# A nanobody against a fish CARD domain

The starting design is a 121-residue nanobody that lays its CDR3 along a strand of the target, a CARD domain-containing protein from Percomorphaceae, and rests CDR1 and CDR2 against nearby helices. Every structure and binding verdict here is a prediction from a computed interface, not a measurement.

Target sequence: ELKSKGKENKQKDKNIHFVECHRAALINRVSETGAILDKLREKDLISDENYDNVRGFKTTRNQMREILKIVTTKKGKDALYEILKGMKSLRPLMSELQGSQ

Starting nanobody: EVQLVESGGGLVQPGGSLRLSCAASGSTSGIIFAAWYRQAPGKGRELVAGIYSTGSTYYADSVKGRFTISRDNAKNTLYLQMNSLRPEDTAVYYCAFTKLGPDPYWATIYWGQGTLVTVSS

Folding the sequences together gives this model.
Amino acid sequence: ELKSKGKENKQKDKNIHFVECHRAALINRVSETGAILDKLREKDLISDENYDNVRGFKTTRNQMREILKIVTTKKGKDALYEILKGMKSLRPLMSELQGSQ
Amino acid sequence: EVQLVESGGGLVQPGGSLRLSCAASGSTSGIIFAAWYRQAPGKGRELVAGIYSTGSTYYADSVKGRFTISRDNAKNTLYLQMNSLRPEDTAVYYCAFTKLGPDPYWATIYWGQGTLVTVSS
């Protein structure tokens, strides 16, 4: 493109899932990783082995990193979003990340 | 469609300062997060600083206390004030605006073309 050097390059990433676009906030500001893991296992979205492996990480930051690494499908990411949205303690964070309120 | 144009990059000595600007145009309603990322040669792109529509800010540990993000909503312009620059800050800096889609699970991230910052004697 003759004018593509900064204007019409159409650089955009469409359909980036909520949990991926807010990866840093989830890693840094969510401490409830045990409850999230319990709910993911209850929904059969992670294996018992993955559940145990993530629980073995010593920090919630590392546990969240591993959750995001394991949850790769659209179905899994949608479920993670709904789990986060349904947790009362995370309501202020989720409102901020959604641009609500 | 959101279009982003960065400016303000350049060559600067260690300890120096630069101010990056990102002018946004197009349909800018619904932007929930505006941020600067950077990519050094041979490395992946990393989030440097961001500002949510609520005013809350994020800074990577490597830049806390040295960089300040700000936004002028009237001018649709995002700024990054970079002070006490170090050689490891050398990278192409990208402006990014995140816009919510109609589907609550999804967003679109719009990127600028990047502006080069070189910190070297």

Numbering runs sequentially along each chain, with no antibody scheme. The binder's Ala107, Ile109 and Trp111 pair backbone to backbone with the target stretch from Gln11 to Ile16, and its Glu1 forms a salt bridge with target Lys12. The binder's Tyr105 and Trp106 sit where that strand meets the helix carrying target Lys74, Asp78, Tyr81 and Glu82. In CDR2, Tyr52 hydrogen-bonds to target His22, while Thr54 and Ser56 do so to target Glu96.

## Aromatic residues against the helices

Step 1. With Tyr58Lys in CDR2, predicted binding drops sharply. The tyrosine lies against target Ala24, whereas the lysine variant cannot be placed reliably on the target. A flexible, charged chain is probably a poor substitute for a ring covering a small nonpolar patch. The starting design remains the reference, the best design so far, on which the next mutation is made.

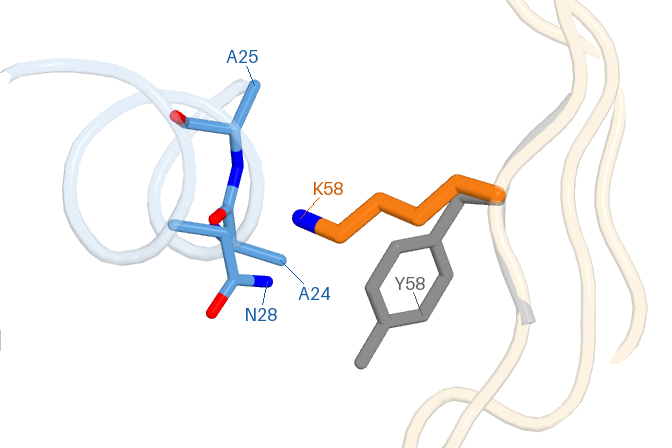
Tyr58Lys laid onto the earlier pose, with the old side chain gray, the new one orange, and target Ala24, Ala25 and Asn28 blue. These views use one predicted model apiece and draw its polar contacts as dashes; the text follows the consensus of the predictions, so the two can differ.

Step 2. Tighter binding is computed for Tyr105His in CDR3. Histidine keeps the tyrosine's contacts with target His17, Asp78 and Tyr81, the backbone bond to Phe18 and the hydrogen bond to Glu82, but no longer presses against Glu82. A smaller polar ring may fit more comfortably between these acidic residues. His105 is carried forward.

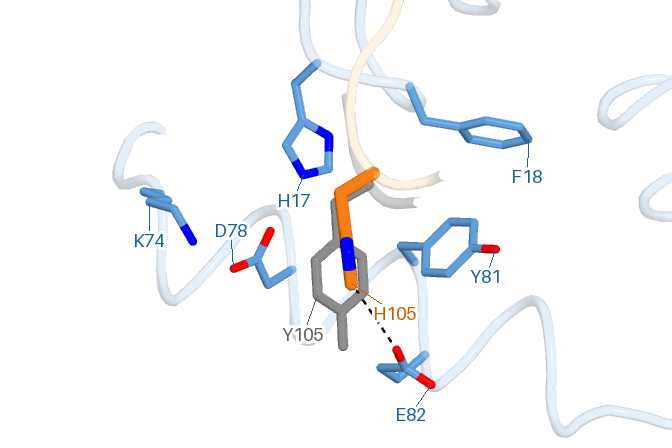
Tyr105His among target His17, Phe18, Asp78, Tyr81 and Glu82.

## The target's C-terminal helix

Step 3. For Tyr52Ala in CDR2, modelled binding deteriorates greatly relative to the reference. The tyrosine hydrogen-bonds to target His22 and lies against His22, Glu96 and Leu97, bridging separate helices. With alanine no dependable pose emerges, presumably because a methyl group cannot span that gap.

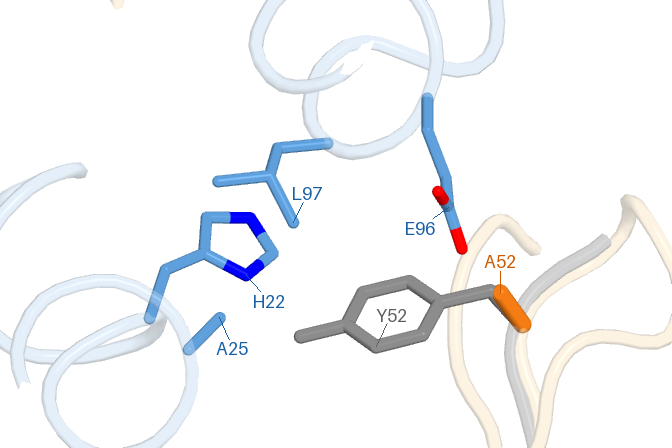
Tyr52Ala laid onto the earlier pose, near target His22, Ala25, Glu96 and Leu97.

Step 4. With Thr54Phe in CDR2, predicted binding suffers. Threonine touches target Glu96 and hydrogen-bonds to it; phenylalanine instead leans on Gly99, Ser100 and Gln101 at the target's tail. Contact with a probably mobile chain end seems not to repay the lost hydrogen bond.

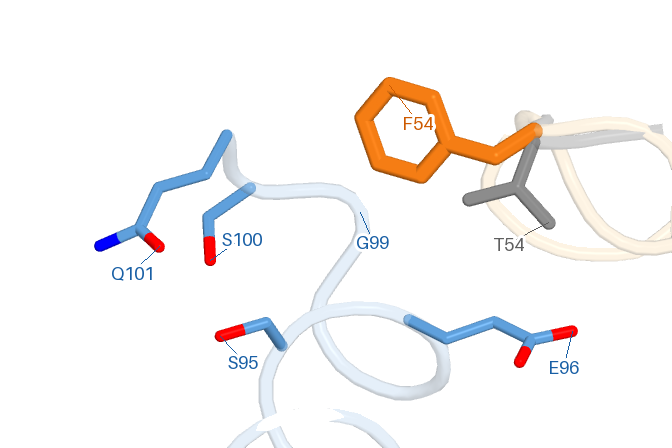
Thr54Phe with target Glu96, Gly99, Ser100 and Gln101.

Step 5. Compared with the reference, the binder carrying Tyr52Met shows a large loss of predicted affinity. The ring's contacts with target His22, Glu96 and Leu97 give way to an uncertain pose. Methionine is sizeable and hydrophobic, so those properties alone appear insufficient without tyrosine's flat shape or hydroxyl.

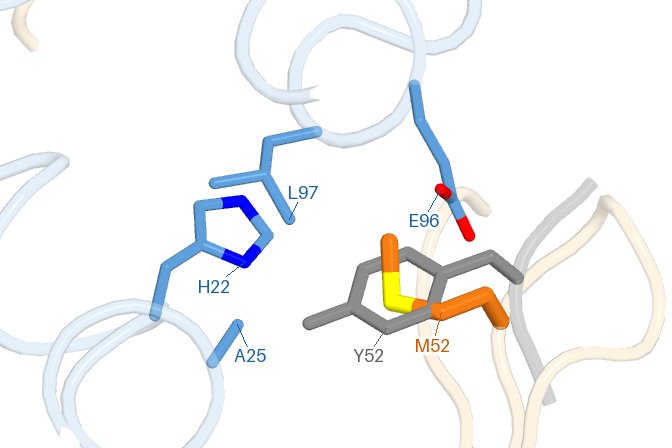
Tyr52Met with target His22, Ala25, Glu96 and Leu97.

Step 6. Leu100Glu in CDR3 is modelled next, and it appears to impair binding severely. Leucine rests on target Gln98, which the glutamate only grazes. Elsewhere, binder Glu1 loses its salt bridge to target Lys12, Thr108 its contact with that lysine, and Ala107 its backbone bond to target Asn15. Binder Ile32 does gain contact with target Gln98, and Ile109 a backbone bond to target Lys14. Replacing a nonpolar side chain with a charge here may disturb how the whole loop meets the strand.

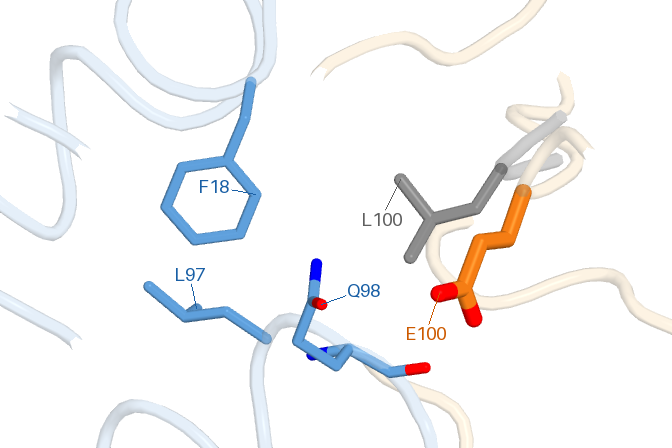
Leu100Glu with target Phe18, Leu97 and Gln98.

Step 7. Given Tyr52Gly, expected binding falls steeply. No side chain remains to reach target His22, Glu96 or Leu97, and the binder finds no trustworthy placement. Together with the alanine and methionine results, this suggests that the tyrosine is important for seating CDR2.

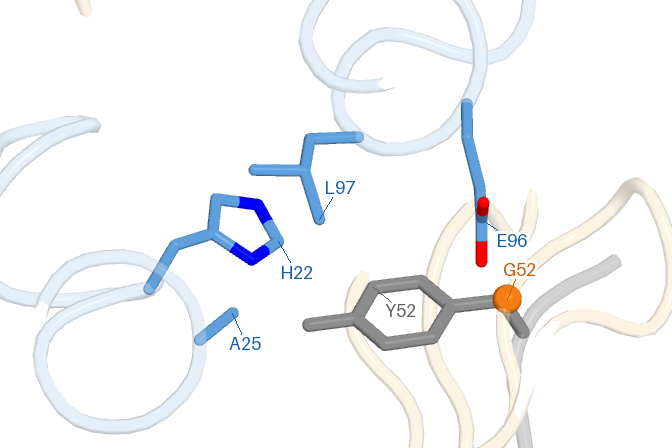
Tyr52Gly with target His22, Ala25, Glu96 and Leu97.

## The strand–helix junction and the rim

Step 8. The computation gives tighter binding for Trp106Tyr in CDR3. Tryptophan contacts target Asn15, Ile16, His17 and Lys74, and tyrosine retains all but Ile16. The smaller ring with its hydroxyl may better suit this largely polar surface. The reference now carries His105 and Tyr106.

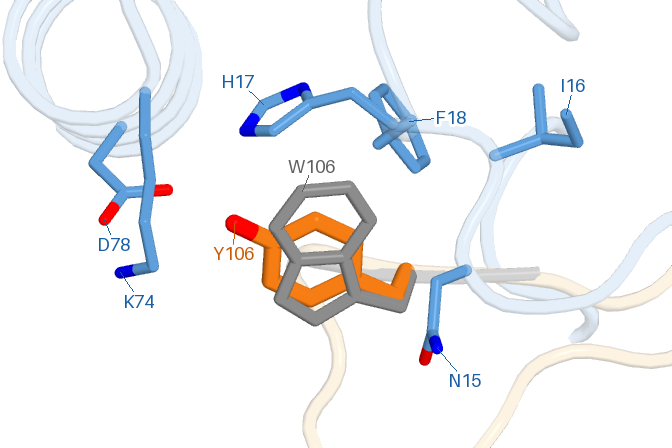
Trp106Tyr with target Asn15, Ile16, His17 and Lys74.

Step 9. For Pro104Asn in CDR3, predicted binding persists essentially unchanged. Proline only brushes target Phe18 and Tyr81, while asparagine settles against target Gln98. Binder Leu100 and Ala107 pick up target Phe18 and Cys21, respectively, but His105 loses target His17. These changes may simply cancel, and Pro104 stays.

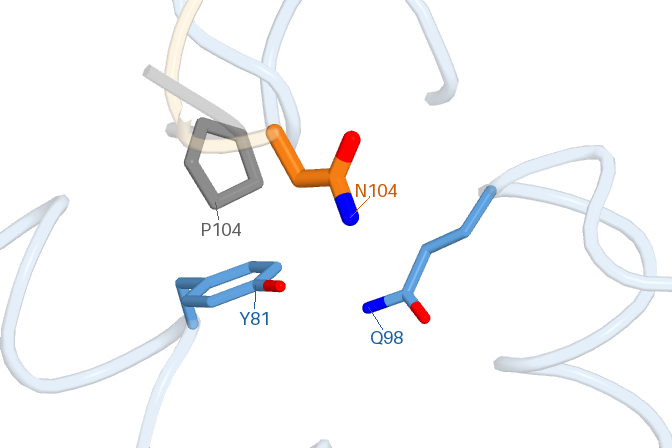
Pro104Asn with target Tyr81 and Gln98.

Step 10. As for Tyr58Ser, modelled binding suffers. Where tyrosine covers target Ala24, serine makes no lasting contact. Binder Thr54 also loses its hydrogen bond to target Glu96, and Glu1 its contact with target Lys12. Both this and the lysine result are consistent with the ring helping to hold CDR2 in place.

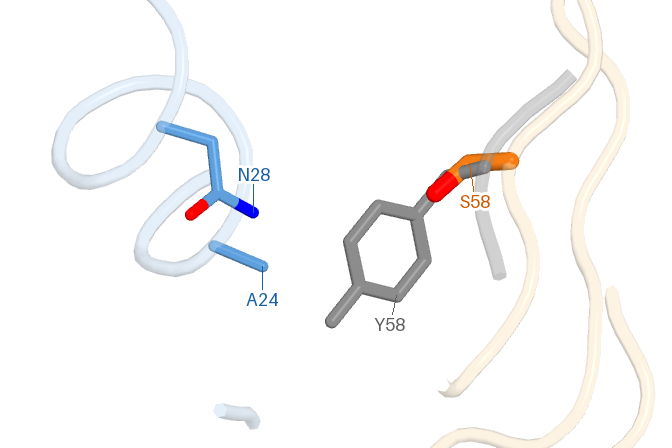
Tyr58Ser with target Ala24 and Asn28.

Step 11. Against the reference, the binder with Pro104Trp shows a loss of computed affinity. Unlike the lightly engaged proline, tryptophan lies on target Gln98 and hydrogen-bonds to its backbone, and binder Asp61 gains a salt bridge with target Arg61. However, binder Ile32, Tyr52 and His105 lose their respective contacts with target Gly99, Glu96 and His17. The bulky ring may win its contacts by shifting the other parts of the interface.

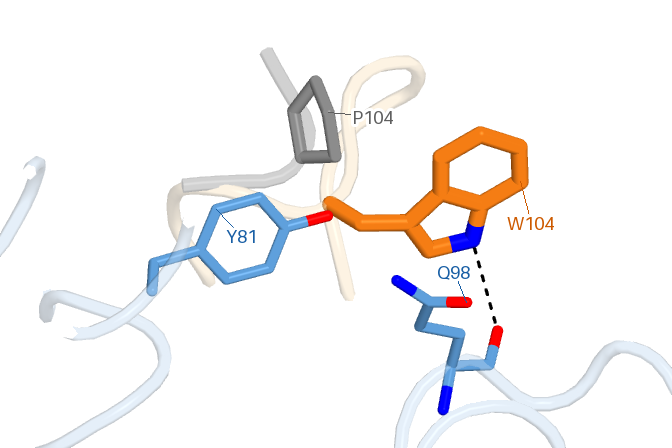
Pro104Trp with target Tyr81 and Gln98.

Step 12. Modelling Ile32Val in CDR1 suggests that it enhances binding. Isoleucine, which began against target His22, lies on Gly99 in the current reference. Valine only skims target His22, Leu97, Gln98 and Gly99, while binder Thr98 in CDR3 gains contact with target Cys21. Valine's own contacts do not explain the gain, though a shorter side chain might let its neighbours settle closer. Val32 joins His105 and Tyr106 in the reference.

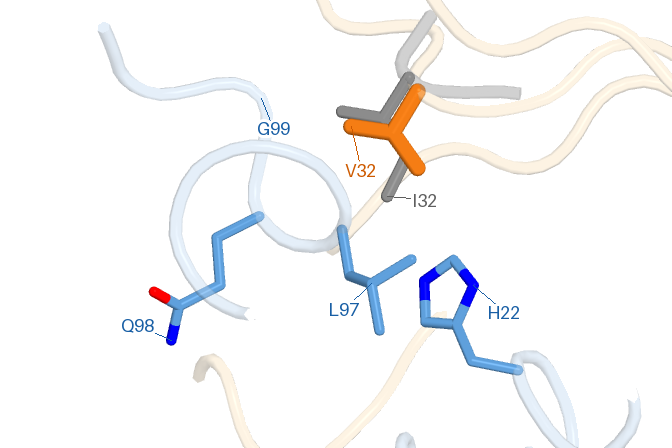
Ile32Val with target His22, Leu97, Gln98 and Gly99.

## The paired strand and the Glu96 patch

Step 13. With Ala107Gly in CDR3, predicted binding stays about level. Either residue makes the backbone hydrogen bonds to target Asn15 and Ile16, which probably explains why the methyl group is dispensable. Binder Tyr52 and Leu100 gain contact with target Ala25 and Phe18, respectively, as His105 loses target His17. Ala107 is kept.

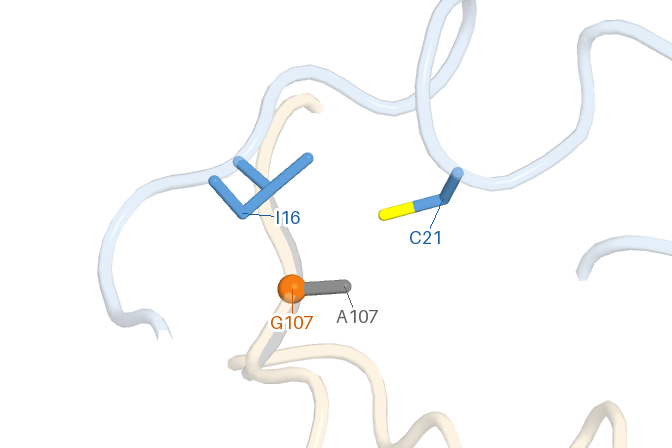
Ala107Gly with target Ile16 and Cys21.

Step 14. Much weaker binding is computed for Ser56Glu in CDR2. Serine hydrogen-bonds to target Glu96; glutamate still touches that residue, but brings a negative charge up against it. Repulsion in place of a hydrogen bond is the likely cause.

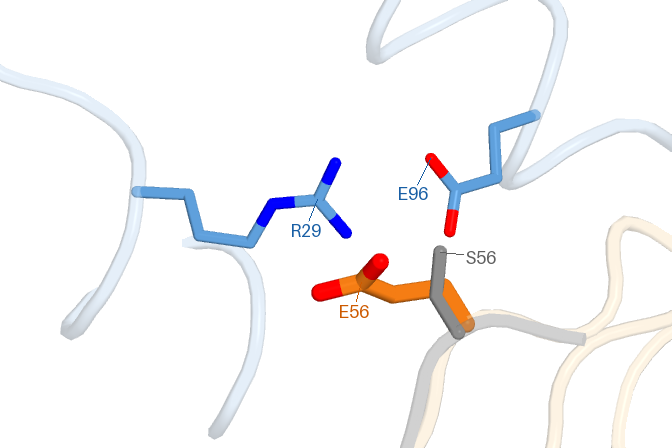
Ser56Glu with target Arg29 and Glu96.

Step 15. For Thr54Asn, expected binding remains much as in the reference. Like threonine, asparagine contacts target Glu96 and hydrogen-bonds to it, so an amide can apparently stand in for the hydroxyl. The reference keeps Thr54.

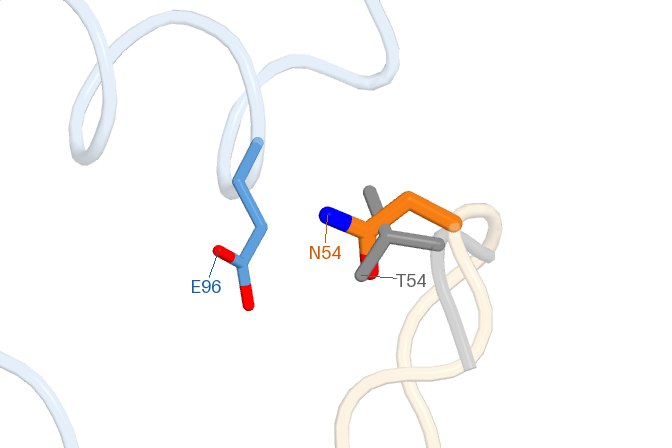
Thr54Asn with target Glu96.

Step 16. With the reversion Tyr106Trp, predicted binding worsens. Tryptophan regains target Ile16 alongside Asn15, His17 and Lys74, and binder Ala107 adds contact with target Cys21. The added contacts do not account for the loss, but the preference for tyrosine agrees with step 8, now with Val32 present.

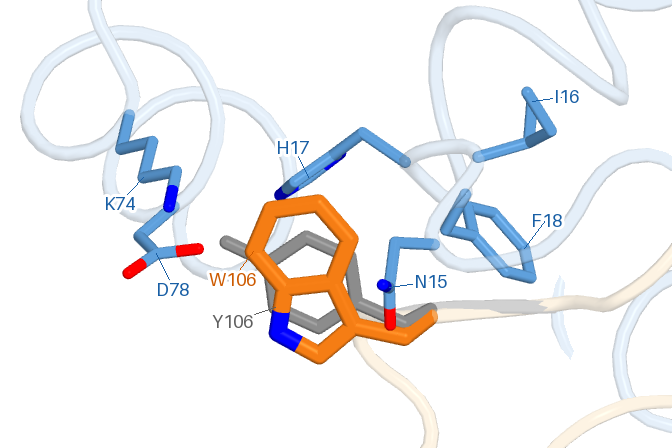
Tyr106Trp with target Asn15, Ile16, His17 and Lys74.

Step 17. Compared with the reference, the binder carrying Thr54Ser shows no appreciable change in predicted affinity. Serine preserves both the contact and the hydrogen bond with target Glu96, suggesting that threonine's methyl group contributes little. The mutation is not carried forward.

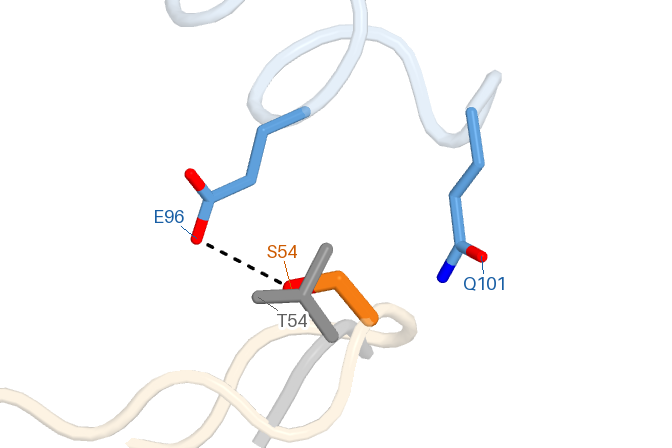
Thr54Ser with target Glu96 and Gln101.

Step 18. When Ser56Asn is modelled, it appears to leave binding largely unaffected. Asparagine keeps serine's hydrogen bond to target Glu96 and also rests against it. There seems to be room for a somewhat larger neutral donor, which supports charge as the trouble with glutamate. Ser56 stays.

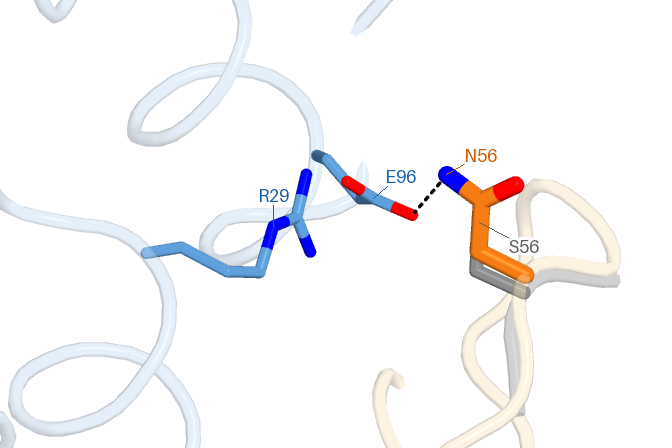
Ser56Asn with target Arg29 and Glu96.

## The interface as a whole

The best design is the reference set in step 12, carrying Ile32Val, Tyr105His and Trp106Tyr. It is predicted to bind far better than the starting design, and its interface is modelled with confidence.

Final nanobody: EVQLVESGGGLVQPGGSLRLSCAASGSTSGIVFAAWYRQAPGKGRELVAGIYSTGSTYYADSVKGRFTISRDNAKNTLYLQMNSLRPEDTAVYYCAFTKLGPDPHYATIYWGQGTLVTVSS

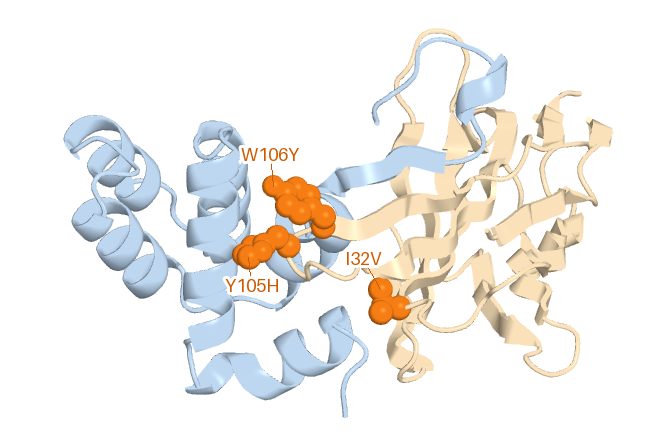
The final complex, with the target pale blue, the binder pale orange and the mutated side chains as orange spheres.

The predictions favor a binder that pairs its backbone with the target's Gln11 to Ile16 stretch through positions 107, 109 and 111, with either alanine or glycine serving at 107. Where that strand meets the helices, they prefer the smaller of the rings tried: histidine at binder position 105, facing target Asp78, Tyr81 and Glu82, and tyrosine at 106, facing target Asn15, His17 and Lys74. Valine is likewise preferred to isoleucine at binder position 32.

In CDR2, they favor keeping Tyr52 against target Glu96 and Leu97, and Tyr58 over target Ala24. Target Glu96 is best met by small neutral hydrogen-bond donors: threonine, serine or asparagine at binder position 54, and serine or asparagine at 56. On the binder, the predictions argue against removing either CDR2 ring, putting glutamate in place of Ser56 or Leu100, and adding a bulky aromatic at 54 or 104, even when it makes new contacts.